Q: What are the starting molecules, and how do they sit together?
The target, a DUF4298 domain-containing protein from Solobacterium: MNKDTLGYLFLTYGKILWVITMKKKTKQVQRIETMEANMNEVTAVLEETIKATKKLKRVMKKYDAVSKYYSSQDWFDDAQAHSAGKLPEDLVCGVLSEDLAYNMFGNMYQYALSQLEFVTNFLKKH
The starting design, an 80-residue minibinder: DPDRAIRLLEAFLEVVEKKIGKGEEQFIPLYEKAQKALDAVKALKAAEEASGGEDPEEVYRRRQELFNSSMSSLLDLILS

Modelled complex:
């Protein structure tokens, strides 16, 4: 073999070894990077969910007040006053609409049931 | 939709009861809240089925009270 043939074989083995080493390192590194990214995404979504749950907890007294108002004589009296044109024209009165409040109550009910289903399945697995 | 709520609460109670039986006592408060919610939803269903010949305004008010109680119990469970 001449010097050029040995040099070519040496460079070829170097490329093969580098490719094998890079494939192993890339596979292991890629697995770690994928799991790190997955963990970070789960952690971030969970953090945002916990924050949103705290916000929901804080407004529950307001939810209860609206719910009680809708089953009260006061709501009926206020709705009649609105229909009779006795309220200020610039007063925002969406709360006197049955549709808006029932949509909110219904959405809350569906949320609660969906969360109950999610938690049940989670605890069943873990 | 009391039937769906009852099915989901009974499934939850079954899972939580098994965890308590394995010694995971941290689930006891959850079991108690879920049982309270289940009782409230069953009361709502019973009120809906028993409505006949009653004053319509009283039926409406009782249904609203039972719905509100059921919702409060469910939300107390979920947000606890």
């Amino acid at each position: 073999m001449n010097k050029d043939t040995l040099g070519y074989l040496f460079l070829t083995y170097g490329k093969i070894l580098w490719v094998i080493t890079m494939k192993k390192k890339t596979k292991q590194v890629q697995r770690i990077e994928t799991m790190e990214a997955n963990m970070n995404e789960v952690t971030a979504v969970l953090e945002e969910t916990i924050k949103a749950t705290k916000k929901l907890k804080r407004v529950m007294k307001k939810y209860d007040a609206v719910s009680k108002y809708y089953s009260s004589q006061d709501w009926f009296d206020d709705a009649q006053a609105h229909s009779a044109g006795k309220l200020p024209e610039d007063l925002v009165c969406g709360v006197l609409s049955e549709d808006l409040a029932y949509n909110m109550f219904g959405n809350m009910y569906q949320y609660a049931l969906s969360q109950l289903e999610f938690v049940t399945n989670f605890l069943k697995k873990h | 939709d009391p039937d769906r709520a009852i099915r989901l609460l009974e499934a939850f109670l079954e899972v939580v009861e098994k965890k308590i039986g394995k010694g995971e006592e941290q689930f006891i408060p959850l079991y108690e809240k879920a049982q309270k919610a289940l009782d409230a939803v069953k009361a709502l269903k019973a009120a809906e089925e028993a409505s006949g010949g009653e004053d319509p305004e009283e039926v409406y008010r009782r249904r609203q009270e039972l719905f509100n109680s059921s919702m409060s119990s469910l939300l107390d469970l979920i947000l606890s």

A: The binder's first helix lies along the target from Gln110 to His126. Its third helix covers target Met108 to Leu116 and reaches Leu56, Lys57 and Met60. All structures and outcomes here are computed predictions, not measurements.

Q: What do Phe67 to Arg, Asn68 to Gly and Leu79 to Arg do to the binder? Phe67 rests on target Tyr109, Asn68 hydrogen-bonds to target Ser67, and Leu79 meets target Leu56, Lys57 and Met60.

A: The variant is predicted to be harmful. Positions 67 and 68 lose their contacts, while Arg79 keeps target Met60 and pairs with target Asp64. That salt bridge apparently cannot repay the losses.

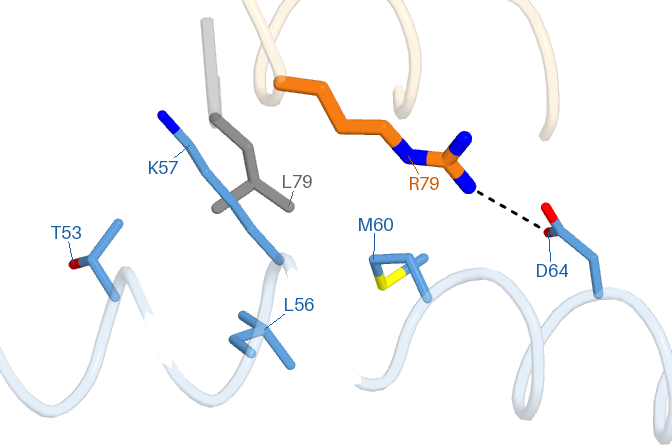
Leu79 to Arg (old side chain gray, new orange) beside target Leu56, Lys57, Met60 and Asp64 (blue). Only one of the repeated predictions is pictured each time, with dashes for its possible hydrogen bonds; the discussion ignores those that don't recur across predictions.

Q: And Leu79 to Trp alone, against that same target patch?

A: This is predicted to be helpful and becomes the working design. Trp79 keeps the leucine's partners and adds target Thr53 and Tyr111, so its broad ring probably fills the site better.

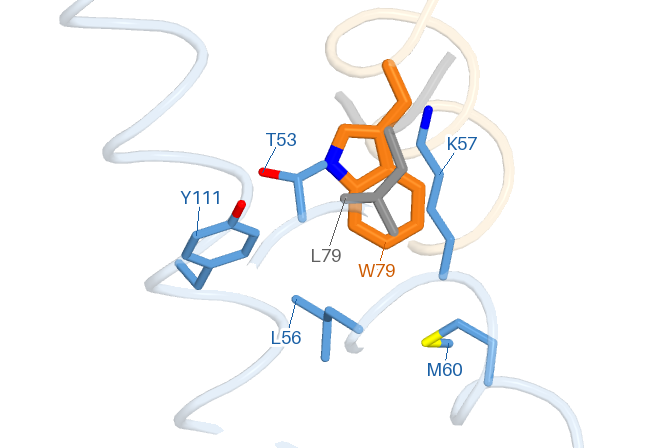
Leu79 to Trp with target Thr53, Leu56, Lys57, Met60 and Tyr111.

Q: What about Gln64 to Arg, Glu65 to Arg and Trp79 to Leu? Gln64 grazes target Ser67, Glu65 has no stable partner, and Trp79 fills its patch.

A: The combination is predicted to be harmful. Neither arginine makes firm contact, and Leu79 gives up target Thr53 and Tyr111, the likeliest cost.

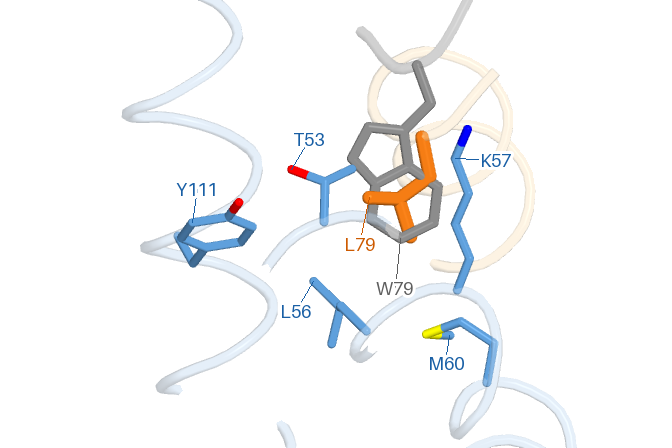
Trp79 to Leu with target Thr53, Met60 and Tyr111.

Q: How do Asp1 to Pro, Gln64 to Glu and Leu74 to Phe fare? Asp1 brushes target Tyr109 and Gln110, Gln64 brushes target Ser67, and Leu74 sits against target Tyr109 and Leu113.

A: They are predicted to be very harmful. Pro1 still only brushes the target, Glu64 loses touch, and Phe74 shifts to target Leu116. Other third-helix contacts disappear, suggesting the ring may be too bulky.

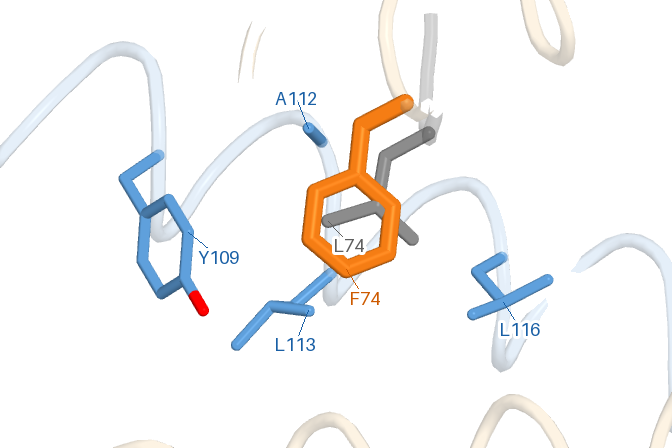
Leu74 to Phe with target Tyr109, Leu113 and Leu116.

Q: Take Leu9 to Gln, Phe12 to Leu and Phe67 to Gly. Leu9 touches target Leu116, Phe12 target Leu116 and Thr120, and Phe67 target Phe105 and Tyr109.

A: These are predicted to be strongly harmful. Gln9 and Leu12 keep their partners, but Gly67 has none, and binder Arg4 loses its salt bridge to target Glu117. Thinning the hydrophobic surface of both helices probably loosens the fit.

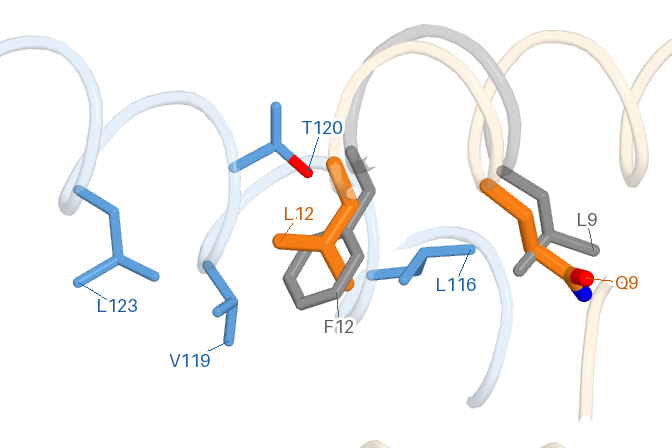
Phe12 to Leu and Leu9 to Gln with target Leu116 and Thr120.

Q: What of Leu8 to His, Ile78 to Val and Trp79 to Leu? Leu8 lies on target Leu113, Leu116 and Glu117, Ile78 on target Ala112, Gln115 and Leu116, and Trp79 in its patch.

A: The set is predicted to be harmful. His8 keeps its neighbours, Val78 loses target Leu116, and Leu79 again covers less. The smaller side chains likely leave gaps.

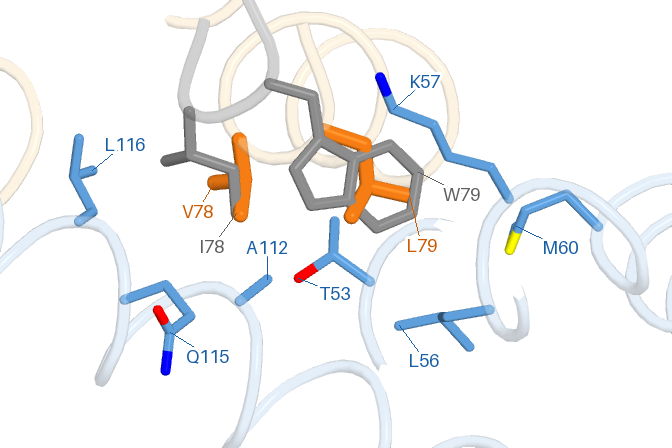
Trp79 to Leu and Ile78 to Val with target Thr53, Met60, Gln115 and Leu116.

Q: And Ala5 to Ser, Leu8 to Phe and Phe12 to Leu? Ala5 touches target Leu113, while Leu8 and Phe12 share target Leu116.

A: This variant is predicted to be very harmful. Ser5 hydrogen-bonds to target Tyr109, but both Phe8 and Leu12 come off target Leu116, which plausibly unseats the first helix.

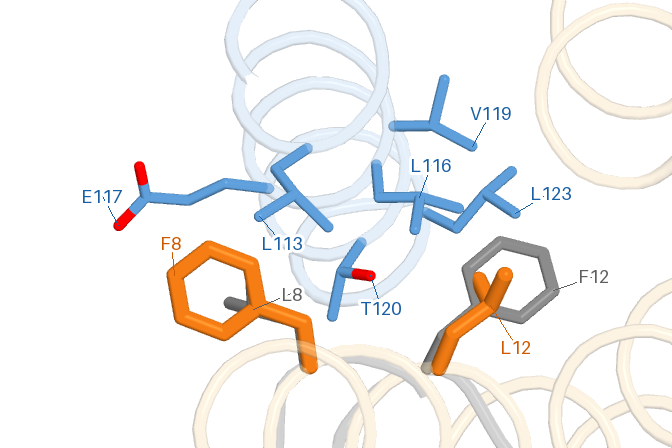
Leu8 to Phe and Phe12 to Leu with target Leu113, Leu116 and Thr120.

Q: What does Phe12 to Leu do alone, where the ring meets target Leu116 and Thr120?

A: It is predicted to be harmful. Leucine keeps both partners, so the contacts do not explain it; perhaps it fills the space less snugly.

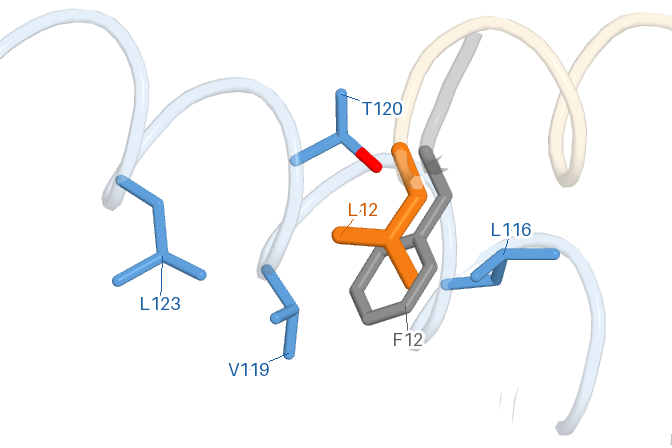
Phe12 to Leu with target Leu116, Val119, Thr120 and Leu123.

Q: Consider Pro2 to Thr, Gln64 to Arg and Ser70 to Met. Pro2 has no stable contact, Gln64 skims target Ser67, and Ser70 skims target Tyr109.

A: Together they are predicted to be helpful, and all enter the working design. Thr2 grazes target Tyr109, Met70 settles against it, and Arg64 hydrogen-bonds to target Ser67 and leans on target Phe105. Longer side chains seem to close gaps, though no single substitution can take credit.

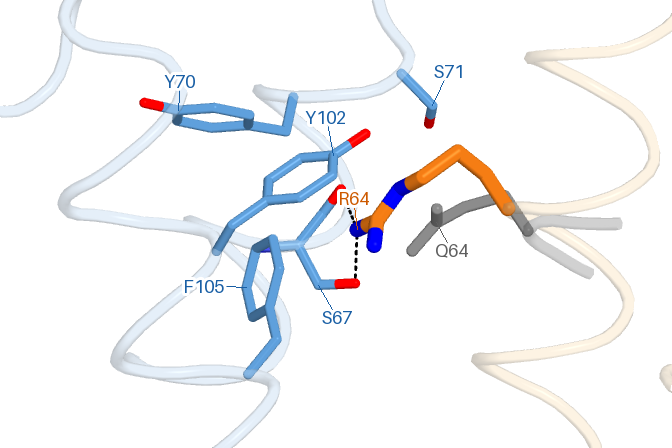
Gln64 to Arg with target Ser67, Tyr70 and Phe105.

Q: How about Leu8 to Lys, Lys19 to Arg and Leu77 to Asn? Leu8 covers target Leu113, Leu116 and Glu117, Lys19 hydrogen-bonds to the target backbone at Leu123 and His126, and Leu77 just reaches target Leu116.

A: They are predicted to be severely harmful. Lys8 replaces binder Arg4 in pairing with target Glu117 but leaves both leucines. Arg19 bonds only to target Leu123, and Asn77 loses contact. A charge probably suits this hydrophobic patch poorly.

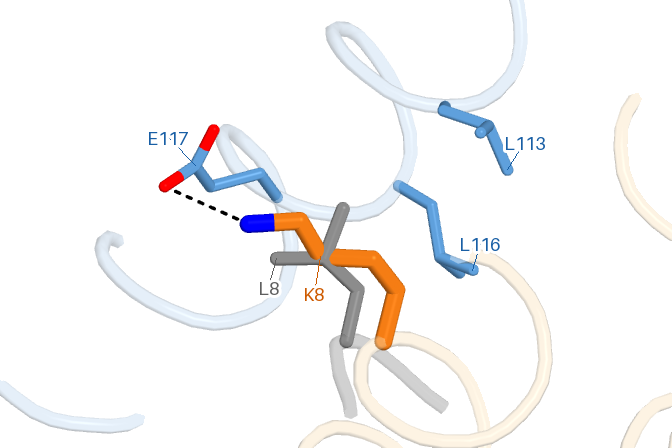
Leu8 to Lys with target Leu113, Leu116 and Glu117.

Q: What about Thr2 to Glu, Arg4 to Met and Arg64 to Trp? Thr2 grazes target Tyr109, Arg4 engages target Gln110, Leu113 and Glu117, and Arg64 meets target Ser67 and Phe105.

A: The variant is predicted to be harmless but no better, so the working design stays. Glu2 changes little, Met4 loses the polar bonds, and Trp64 keeps its partners and adds target Ser71. Gain and loss may cancel.

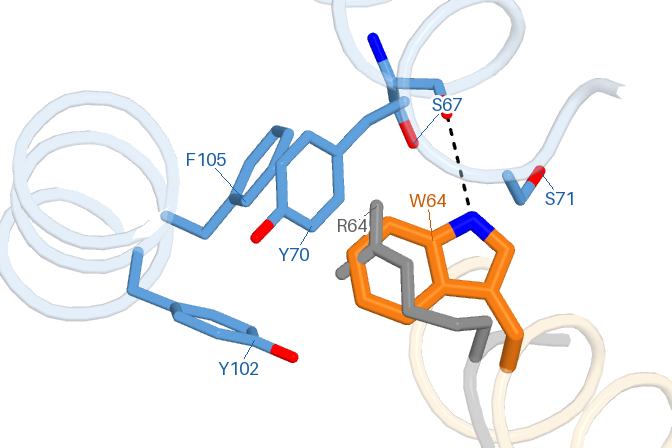
Arg64 to Trp with target Ser67, Ser71 and Phe105.

Q: And Asp1 to Asn, Ala11 to Trp and Phe12 to Ile? Asp1's backbone now bonds to target Tyr109, Ala11 brushes target Thr120, and Phe12 rests on target Leu116 and Thr120.

A: These are predicted to be neutral and are not kept. Asn1 and Ile12 preserve those contacts, while Trp11 lies on target Thr120 and Asn121, possibly making up for the lost ring.

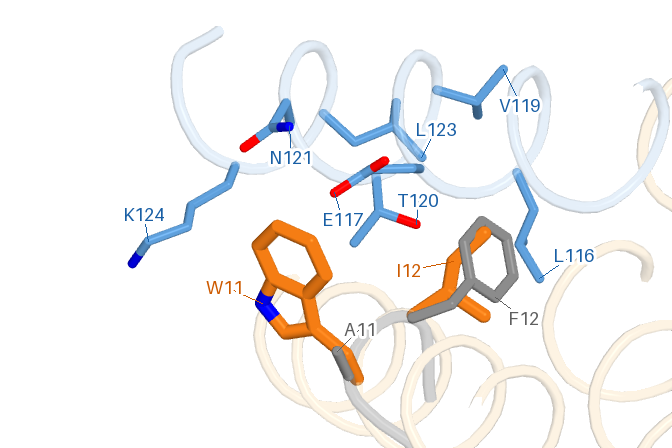
Phe12 to Ile and Ala11 to Trp with target Leu116, Thr120 and Asn121.

Q: What does Asp1 to Ser alone do, given that bond to target Tyr109?

A: It is predicted to be harmless, with no gain, and is set aside. The bond persists, presumably because it uses the backbone.

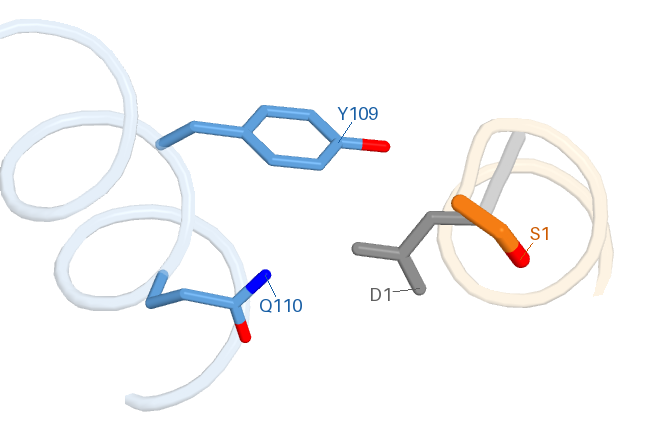
Asp1 to Ser with target Tyr109 and Gln110.

Q: And Asp1 to Ser with Lys42 to Arg and Tyr60 to Lys? Asp1 holds that bond, Lys42 has no target partner, and Tyr60 touches target Phe76 and hydrogen-bonds to target Tyr70 and Tyr102.

A: This trio is predicted to be helpful and joins the working design. Ser1 keeps the bond and Arg42 stays free. Lys60 retains target Phe76 and forms a salt bridge with target Glu98, while binder Glu57 and Arg61 gain contacts nearby. The charge pairing is a plausible cause, though it is not isolated.

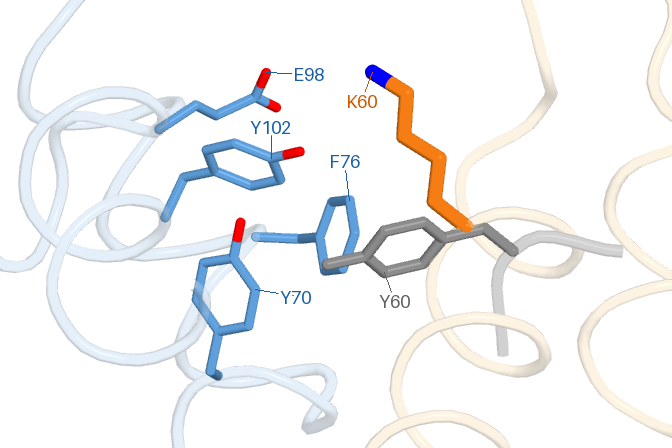
Tyr60 to Lys with target Tyr70, Phe76, Glu98 and Tyr102.

Q: What follows from Ala5 to Val, Leu8 to Phe and Phe12 to Gly? Ala5 touches target Tyr109 and Leu113, and Leu8 and Phe12 flank target Leu116.

A: The result is predicted to be very harmful. Val5 loses target Leu113, Phe8 leaves target Leu116, and Gly12 only skims target Thr120. Glycine likely opens a cavity and weakens the helix.

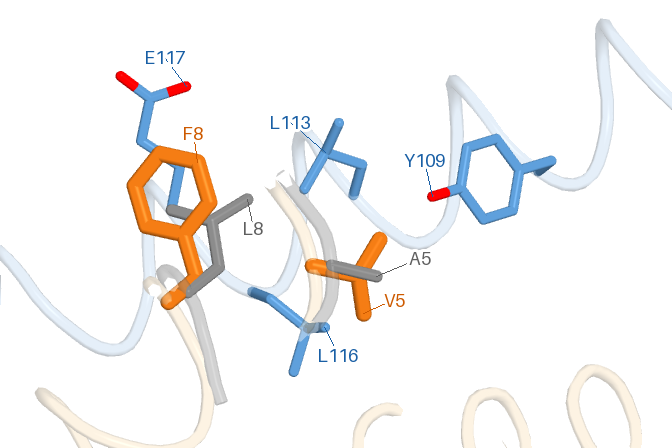
Leu8 to Phe and Ala5 to Val with target Tyr109, Leu113 and Leu116.

Q: And Phe27 to Val, Met71 to Leu and Trp79 to Leu? Phe27 touches target Leu123, Met71 target Met108 and Tyr109, and Trp79 target Leu56, Lys57, Met60 and Tyr111.

A: They are predicted to be harmful. Leu71 adds target Tyr63, but Val27 loses contact and Leu79 drops target Met60 and Tyr111. Losing both rings probably outweighs the gain.

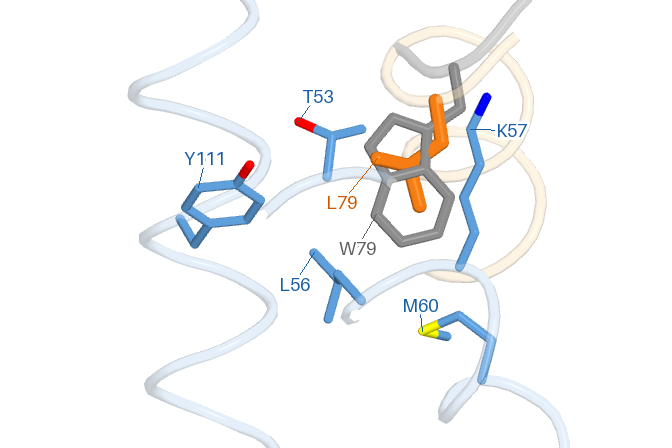
Trp79 to Leu with target Leu56, Lys57, Met60 and Tyr111.

Q: Which design is best overall?

A: The working design with Ser1, Thr2, Arg42, Lys60, Arg64, Met70 and Trp79 is predicted to be far better than the start, with a confidently modelled interface.
Its sequence: STDRAIRLLEAFLEVVEKKIGKGEEQFIPLYEKAQKALDAVRALKAAEEASGGEDPEEVKRRRRELFNSMMSSLLDLIWS

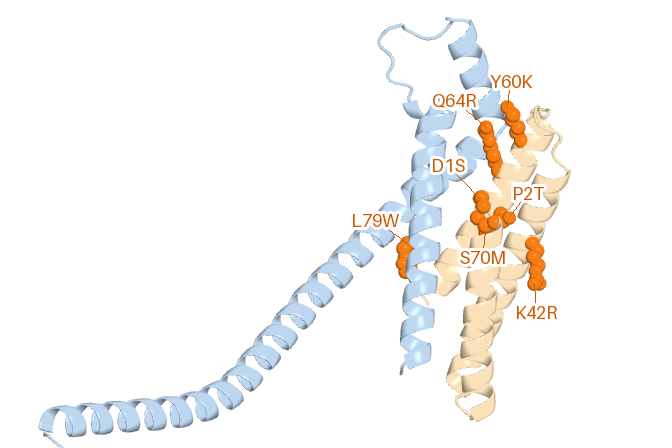
The final complex, target pale blue and binder pale orange, with changed side chains as orange spheres.

Q: What does this target want from a binder?

A: The predictions favor a continuous hydrophobic face: binder Leu8 and Phe12 around target Leu116, Phe67, Met70, Met71 and Leu74 around target Tyr109, and Ile78 beside target Gln115. The clearest single gain is a broad aromatic, Trp79, between target Leu56, Met60 and Tyr111. At the edge, binder Lys60 and Arg64 suit target Glu98, while position 1 tolerates small polar residues.

They disfavor leucine at binder position 12 and leucine in place of Trp79. On the evidence of combined substitutions only, they also disfavor glycine at 12 or 67, charged or aromatic residues at 8, phenylalanine at 74, and trading hydrophobic contact for a salt bridge.